The bacterial addiction module toxin RelE poses a problem of mixed surface chemistry. At this site, hydrophobic side chains from helix, strand and loop lie among polar and charged ones, so a binder has to cover the former without burying the latter unpaired.

Target sequence: MSRVREIVRSTQFKRDFKKISASGRYSVSDFLEVVNLLAHDIPLPQKNRDHALTGEWKGFRECHIKPDWLLIYEKPQGQLILVLARTGSHSELF

Starting nanobody (VHH): QVQLQESGGGLVQPGSSLRLSCAASGFTFSKYSMHWVRQAPGKGPEWVSIINSDGDSTNYATSVKGRFSISRDNPSKTLYLQMNSLRPEDSAVYYCARMTLYLDDSGDRFKPEYYRGQGTQVTVSS

Structure prediction before any mutation:
């Protein structure tokens, strides 16, 4: 509880997030709640369907802020950081 | 102005049950996930449980899963932890907590924010 990860956003994440924010469909507070849990290393509730990715995304994880609002992130080994890699719908990211 | 006040701790024998309560004020309780955290003497804080804002999703540390049950009552702004089958290793000060993150005014930085109460002591001893 005494440690919180430093949050690092990729360039592509910033573009992704700007696009979703401009759509007006989703609440930033839903995103912030999920990122807050990740930064504090608290397991996500089951509804977020957090899981490891494979293949080209090996080492990254995916969770669902909403059913079709995904967050791809990484917690690099040995570092107290949270990397936000991509966000968006399944069709936009895959 | 966020206030959290825990109660319900005590000294009990192994195998006993206790129910902790946490009274919340100074914020819109129903908009936040809430947590229980505990800290035993000489140890760092240990996360225990989370319940989401609606109360329909919960999770637990493996050390307490199946024995502890988190719940909330949003109208009364109260968080609960039902602790069953208590063991000596459950002895700790228990805190309810609101752990949140927000974007600053510029929208460029995530700022962490953590609130907890004074805690309530649970001691499990034969």
């Amino acid at each position: 509880m005494s440690r919180v990860r430093e949050i690092v956003r990729s360039t592509q994440f910033k573009r992704d997030f700007k696009k979703i924010s401009a759509s007006g469909r989703y609440s930033v507070s839903d995103f912030l709640e999920v990122v807050n849990l990740l930064a504090h290393d608290i397991p996500l509730p089951q509804k977020n369907r957090d899981h490891a990715l494979t293949g080209e995304w090996k080492g990254f994880r995916e969770c669902h802020i909403k059913p079709d609002w995904l967050l791809i992130y990484e917690k690099p080994q040995g570092q107290l950081i949270l990397v936000l890699a991509r966000t968006g719908s399944h069709s936009e990211l895959f | 102005q966020v206030q959290l006040q825990e109660s319900g701790g005590g000294l009990v024998q192994p195998g006993s049950s206790l129910r902790l309560s946490c009274a919340a004020s100074g914020f819109t309780f129903s908009k936040y996930s809430m947590h229980w955290v505990r800290q035993a003497p000489g140890k760092g804080p240990e996360w225990v449980s989370i319940i989401n804002s609606d109360g329909d999703s919960t999770n637990y540390a493996t050390s307490v899963k199946g024995r502890f049950s988190i719940s909330r009552d949003n109208p009364s702004k109260t968080l609960y932890l039902q602790m069953n089958s208590l063991r000596p290793e459950d002895s700790a000060v228990y805190y309810c907590a609101r752990m949140t993150l927000y974007l600053d005014d510029s929208g460029d930085r995530f700022k962490p924010e953590y609130y907890r109460g004074q805690g309530t002591q649970v001691t499990v001893s034969s």

All structures were computed, and every outcome reflects a prediction about the interface rather than a measured affinity. Numbering runs sequentially along each chain, with no antibody scheme. Each trial mutated the current lead, initially the starting nanobody, and was compared with it.

Trial 1, L101->Y in CDR3, was predicted to be neutral and was not kept. Leucine lay against the target's helical V35 and N36, whereas tyrosine retained N36 and exchanged V35 for I7 and A39, apparently an even trade.

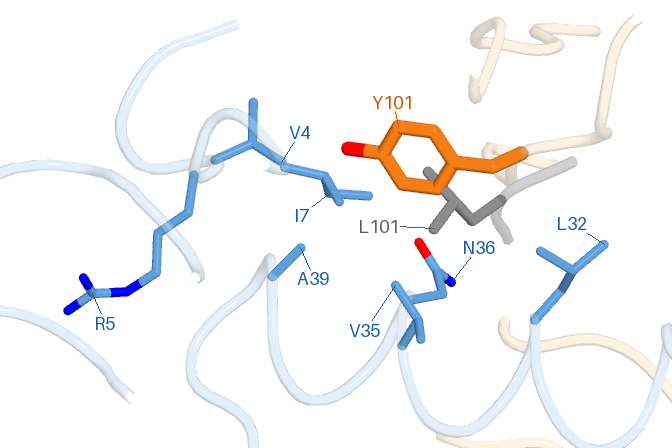
L101->Y, with the old side chain gray, the new one orange and target residues, including I7, V35, N36 and A39, blue. Dashes in these pictures mark polar contacts in a single prediction; a bond that most other predictions lack is treated as absent in the text.

In trial 2, L101->S, predicted affinity fell sharply. The variant could not be placed reliably on the target, so its contacts were unknown. Serine was probably too small and polar to replace leucine against target V35 and N36, and L101 stayed.

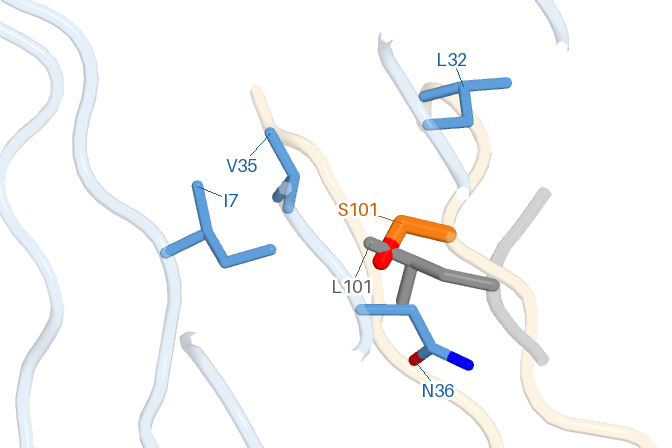
L101->S beside target I7, L32, V35 and N36.

Trial 3, L103->S in CDR3, left predicted affinity about the same and was not adopted. Leucine had only grazed target V28 and L32, and serine settled against L32. There seemed to be little hydrophobic packing to lose here.

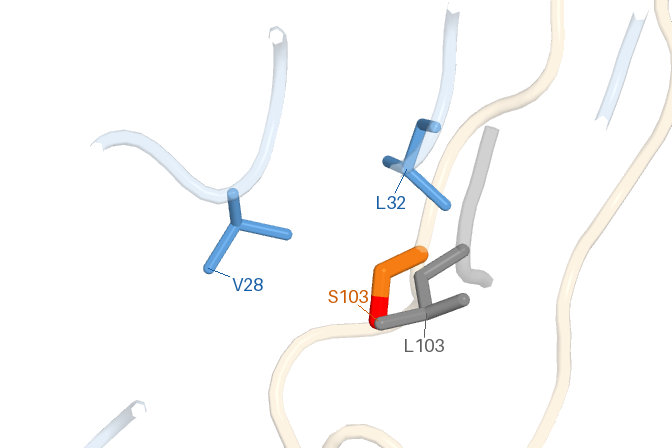
L103->S with target V28 and L32.

Trial 4, G107->Y in CDR3, was computed to be strongly favorable and became the current lead. A marginal contact with target R9 became a backbone hydrogen bond. Binder L101 and L103 closed onto target L32, and binder N59 bonded to the backbone of target P43, although binder S33 lost its bond to target E33. Replacing flexible glycine may have steadied the loop, since the tyrosine ring had no evident contact of its own.

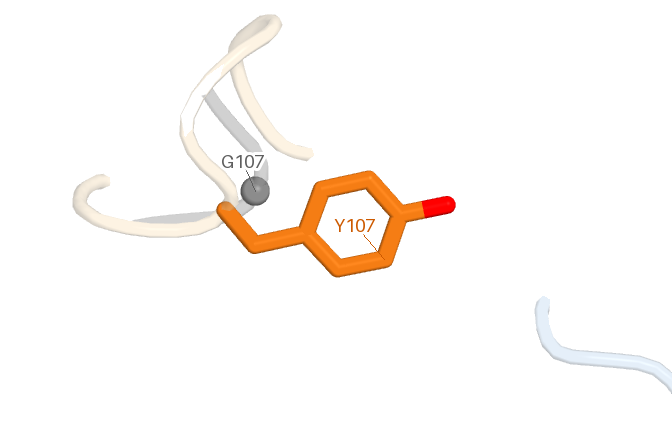
G107->Y, with no target residue near enough to draw.

Trial 5 combined M99->F, T100->Q, Y102->M and F110->D in CDR3, and the predicted effect was strongly negative. F110 had covered target I7, R9, F31 and L32, while aspartate made a salt bridge to R9 and a backbone hydrogen bond with I7. Binder residue 99 left target M1 to lie against N36 and H40, residues 100 and 102 lost faint contacts, and the pose moved. Losing aromatic burial was a plausible cause, though not an isolated one. The lead stood.

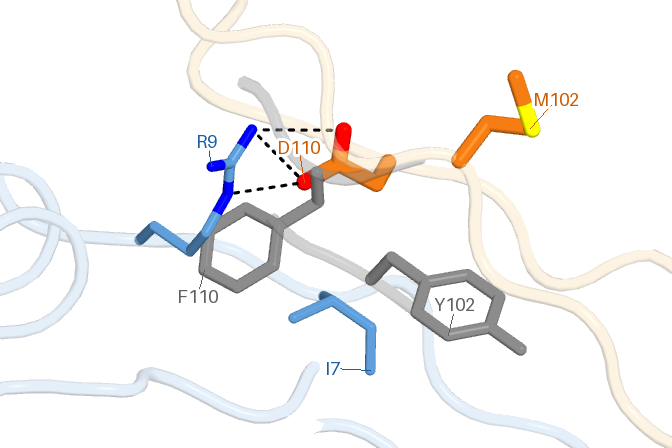
F110->D and Y102->M near target I7 and R9, with the old binder laid onto the new pose.

Trial 6, Y114->D in CDR3, was predicted to be deleterious and was set aside. Neither side chain held a steady target contact, so local chemistry did not explain the result. The nanobody shifted, however, and its framework W47 left target I42 and P43 for V4.

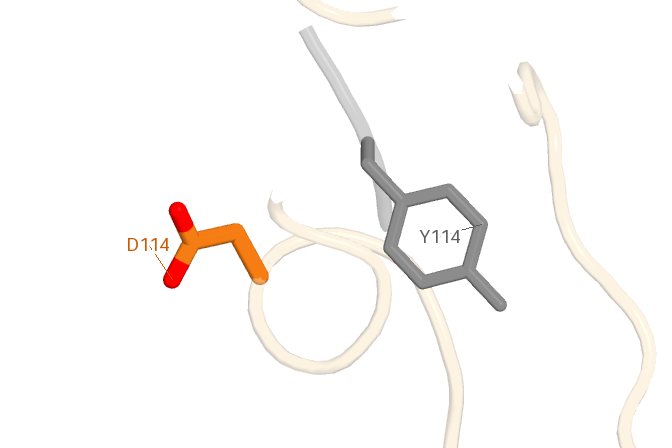
Y114->D, with the old binder overlaid on the new pose and no target residue in drawing range.

Trial 7 introduced L101->F, L103->I, Y107->I and F110->L, which together were predicted to destabilize the complex greatly. In an altered pose, binder residues 101, 103 and 110 all left target L32. Binder L110 kept target I7 and R9 but not F31, and I107 lacked the backbone bond to R9. Uncovering the helix probably mattered, but no single mutation could be blamed, and none was retained.

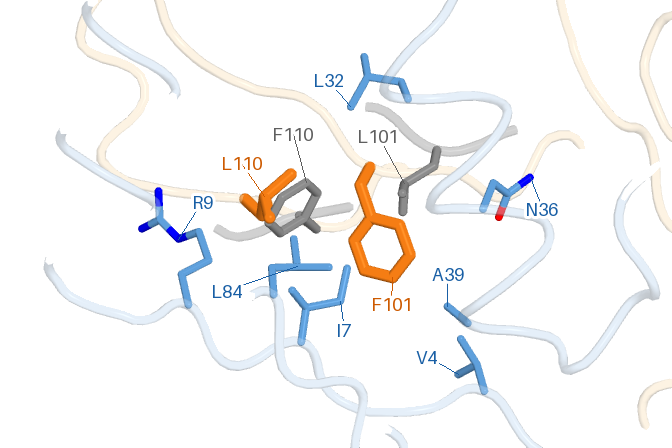
L101->F and F110->L among target residues including I7, R9, L32 and A39.

With R109->Y in CDR3, trial 8 showed a steep fall in predicted affinity and was dropped. Arginine had merely brushed target R9, and tyrosine found no steady partner. The cost may have been indirect, as binder L101 lost target L32 and binder W47 lost target P43, despite a new salt bridge from binder D54 to target K47.

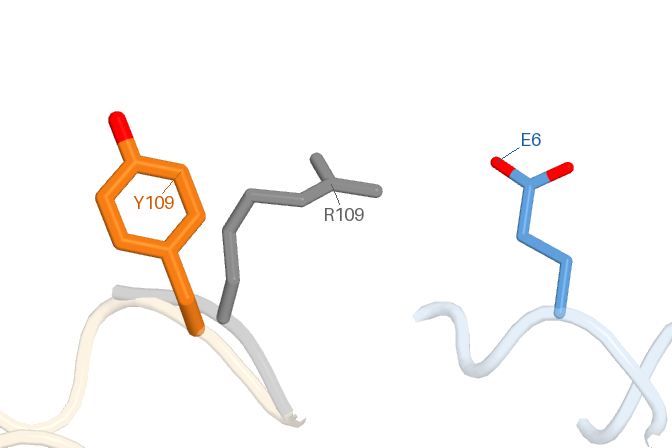
R109->Y near target E6.

Trial 9, Y107->D, was computed to be unfavorable, so tyrosine remained. The backbone bond to target R9 disappeared, the pose changed, and binder L101 came off target I7 and L32. New salt bridges from binder D108 to target R9 and K14 apparently could not compensate.

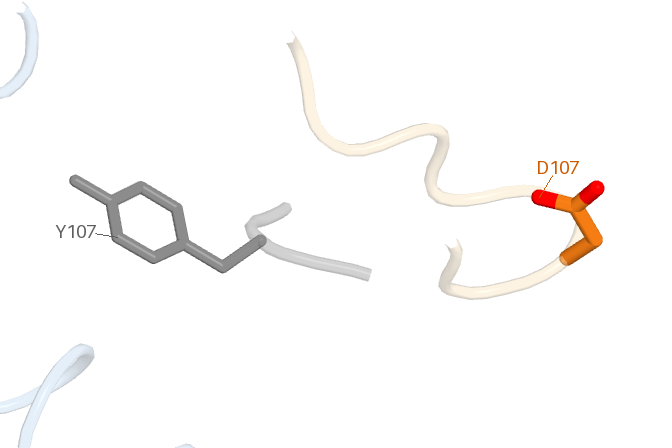
Y107->D, with the old binder superimposed on the new pose and no target residue close enough to show.

Trial 10 made four CDR3 mutations, M99->F, D104->S, D108->Q and P112->F, and predicted affinity rose. Proline had made no steady contact, but F112 lay against target V4, I7, A39 and H40, a largely nonpolar patch suited to an aromatic ring. F99 kept target M1 and the backbone bond to N36 while adding I42. Binder residue 104 stayed out of contact, and Q108 preserved a backbone bond to target R9, although Y107 lost its own. The added packing was the likeliest benefit, but the mutations were not separated. All four entered the current lead.

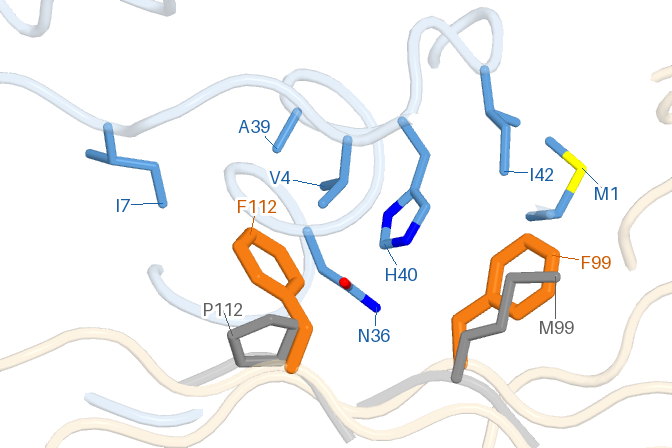
M99->F and P112->F with target M1, V4, I7, N36, A39, H40 and I42.

Trial 11, comprising I50->L in CDR2 with F110->L, F112->Y and Y114->L, was predicted to be highly deleterious. Of the target residues under the two phenylalanines, L110 kept only I7 and Y112 only H40. Binder L50 added target P45 to its L37 contact, and L114 skimmed target M1. These gains seemed small beside the lost CDR3 packing, and the set was discarded.

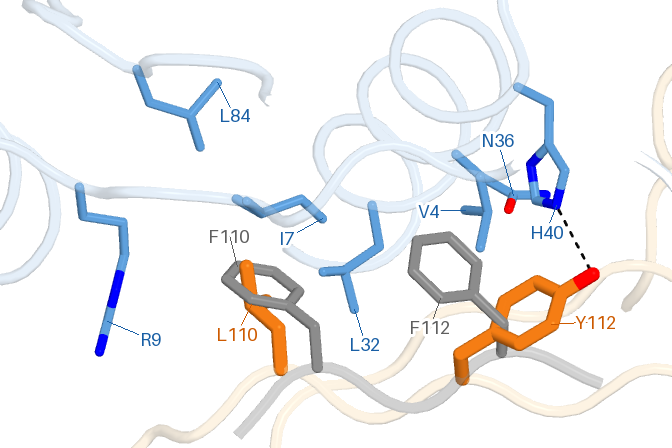
F112->Y and F110->L with target residues including V4, I7, R9, L32 and H40.

Trial 12, L101->V, had a large negative predicted effect and was not kept. Leucine had spanned target I7, L32, V35 and N36, but valine reached only L32 and N36. Together with the serine and tyrosine results, this suggested that the position needed reach as well as nonpolar surface.

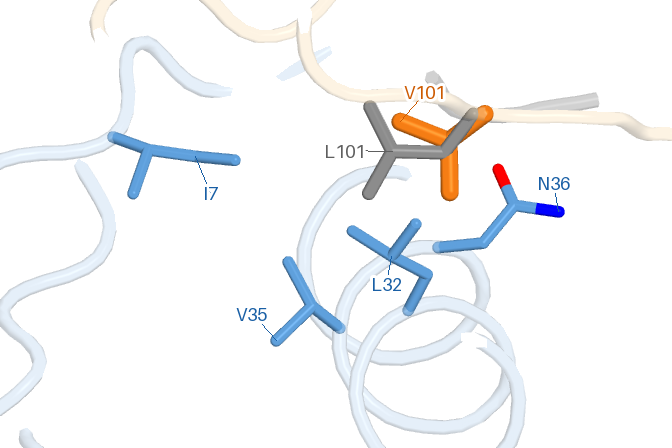
L101->V against target I7, L32, V35 and N36.

Trial 13, Y114->D, was predicted to be beneficial and joined the current lead. Tyrosine had no steady partner, whereas aspartate rested against target H40 and hydrogen-bonded to it, a natural pairing of carboxylate and imidazole. Binder F110 gained target L84, while binder V37, I50 and N59 lost contacts. The same mutation had been unfavorable in trial 6. Possibly F99 and F112, acquired since and both now touching target H40, supported a pose in which aspartate could reach it.

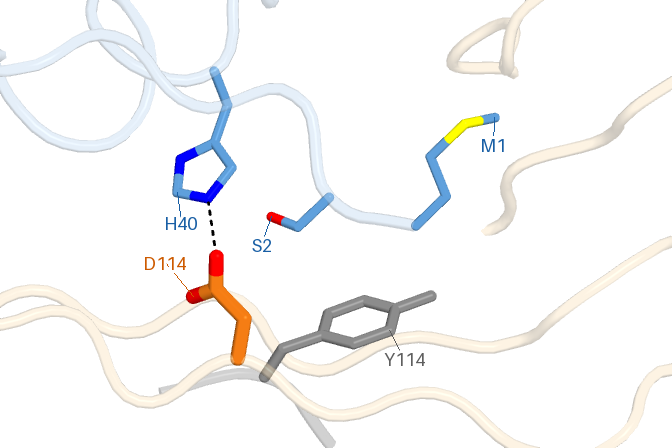
Y114->D with target M1, S2 and H40.

Trial 14, N52->D in CDR2, made no appreciable difference to predicted affinity. Neither residue engaged the target steadily, so the added charge presumably had little to act on. The lead kept N52.

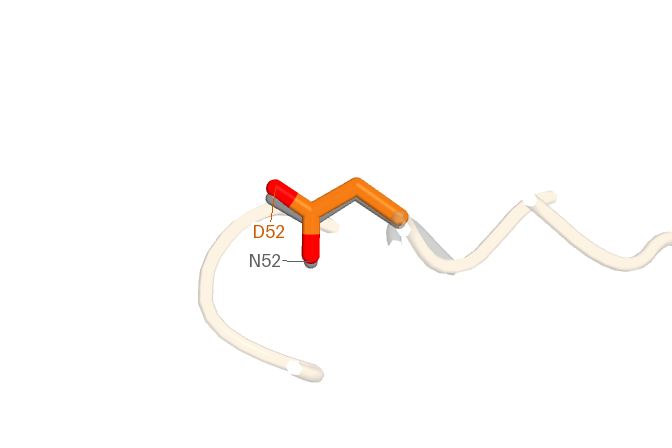
N52->D, with no target residue within drawing distance.

Trial 15, D56->G in CDR2, was computed to be neutral and was not carried forward. The position lacked a stable target contact before and after, consistent with a dispensable side chain.

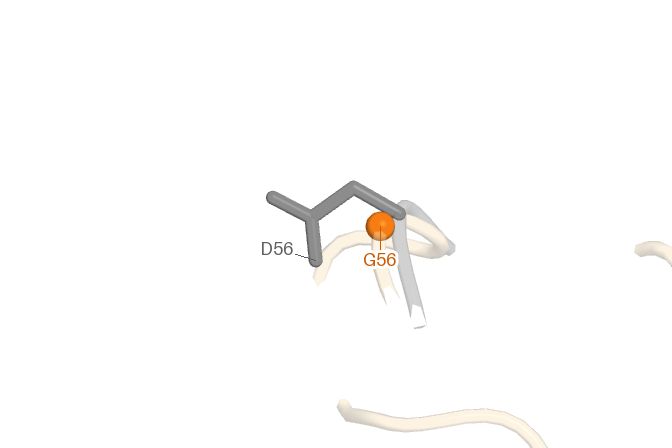
D56->G, with no target residue close enough to appear.

In trial 16, N59->S in CDR2 accompanied F99->T, T100->N and F112->Y, and predicted affinity dropped greatly. T99 only grazed target N36 and H40, giving up the backbone bond and the I42 packing. Y112 held target V4 and H40 but lost I7 and A39, perhaps because its hydroxyl suited that patch poorly. Binder residues 59 and 100 lost light contacts, and D114 released target H40. The individual costs could not be separated, and the lead was unchanged.

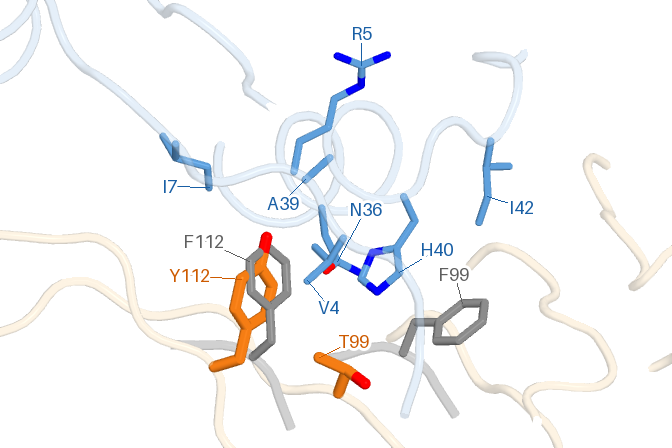
F112->Y and F99->T amid target residues including V4, I7, N36, H40 and I42.

Trial 17, with T100->V, S106->G, F112->S and D114->F in CDR3, was computed to be very unfavorable and was rejected. Contacts at binder positions 100 and 106 stayed faint or absent. Serine abandoned target V4, I7, A39 and H40, and F114 did not replace aspartate's hold on H40. Either loss could have contributed.

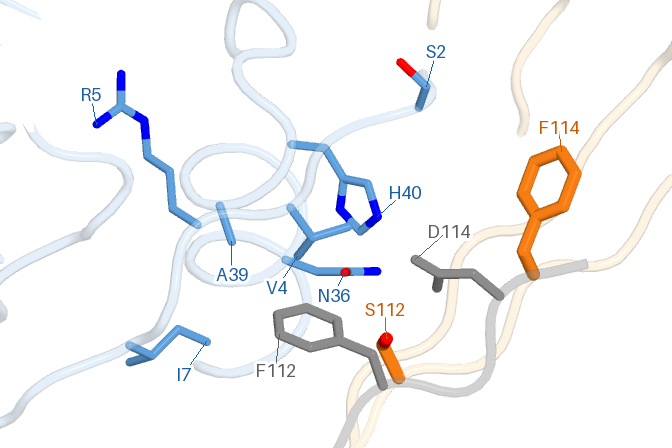
F112->S and D114->F near target residues including V4, I7, A39 and H40.

Trial 18 brought together F99->E, Q108->D, F112->P and D114->Y and was predicted to destabilize the complex severely. Binder residues 99 and 108 kept their backbone bonds, and E99 hydrogen-bonded to target H40. However, proline vacated the patch around target V4 and I7, Y114 lay on target M1 instead of H40, and binder W47 left target I42 and P43 as the pose moved. A polar gain again seemed unable to offset lost packing, and the lead stood.

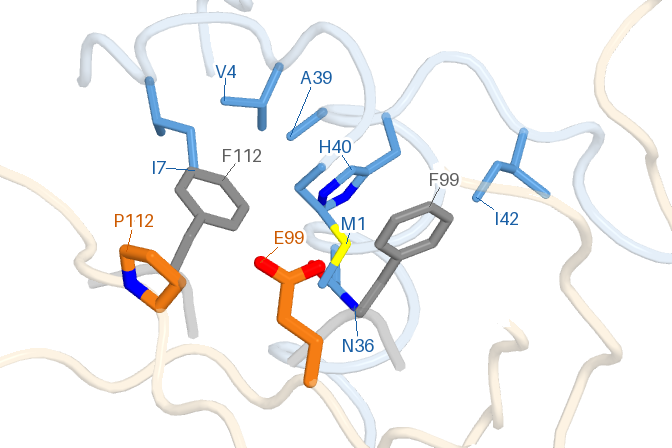
F99->E and F112->P with target residues including V4, I7, N36, H40 and I42.

For trial 19, I50->V in CDR2, the predicted effect was negligible, and isoleucine was retained. It had only a glancing contact with target L37, so the shorter valine presumably gave up little in losing it.

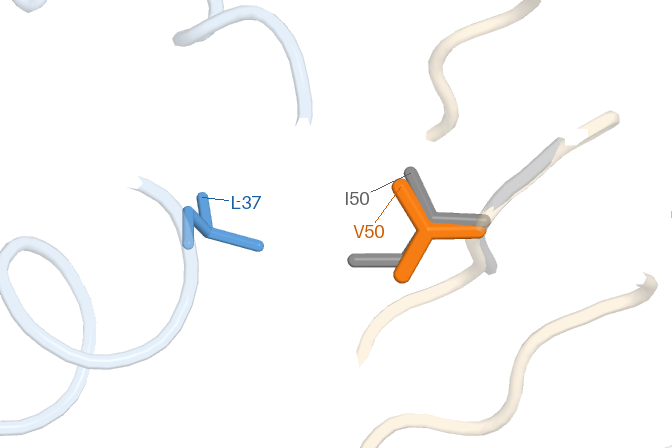
I50->V beside target L37.

The best design was the lead from trial 13, carrying M99->F, D104->S, G107->Y, D108->Q, P112->F and Y114->D. Its interface was modelled with confidence and predicted to be far more favorable than the starting one.

Final sequence: QVQLQESGGGLVQPGSSLRLSCAASGFTFSKYSMHWVRQAPGKGPEWVSIINSDGDSTNYATSVKGRFSISRDNPSKTLYLQMNSLRPEDSAVYYCARFTLYLSDSYQRFKFEDYRGQGTQVTVSS

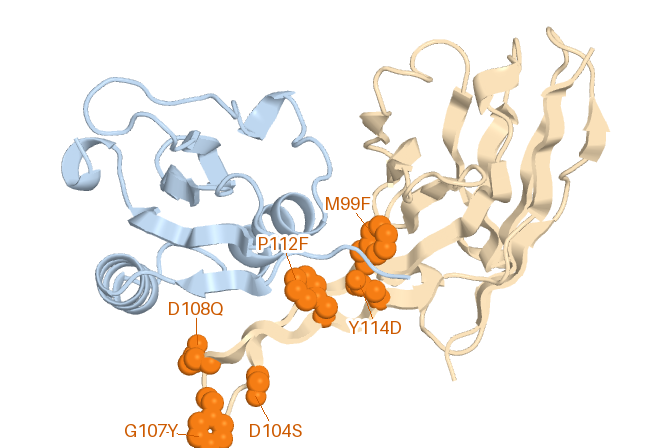
The final complex, with the target pale blue, the binder pale orange and side chains that differ from the start as orange spheres.

Against this target, the predictions favored broad hydrophobic coverage by CDR3. Binder position 101 needed a side chain with leucine's reach across target I7, L32, V35 and N36. Phenylalanine was favored at 110, over target I7, R9, F31, L32 and L84, at 112, over V4, I7, A39 and H40, and at 99, against H40 and I42, although these three were tested only in combinations. Framework W47 extended the coverage to target I42 and P43.

The favored polar contacts accompanied that packing: backbone bonds from binder 99 and 108 to target N36 and R9, and aspartate at 114 for target H40, which helped only in the later loop. Tyrosine at 107 and arginine at 109 were worth keeping despite little direct contact, while the single mutations at CDR2 positions 50, 52 and 56 mattered little. The predictions argued against shortening L101, against combinations that replaced F110 or F112, and against trading nonpolar coverage for salt bridges.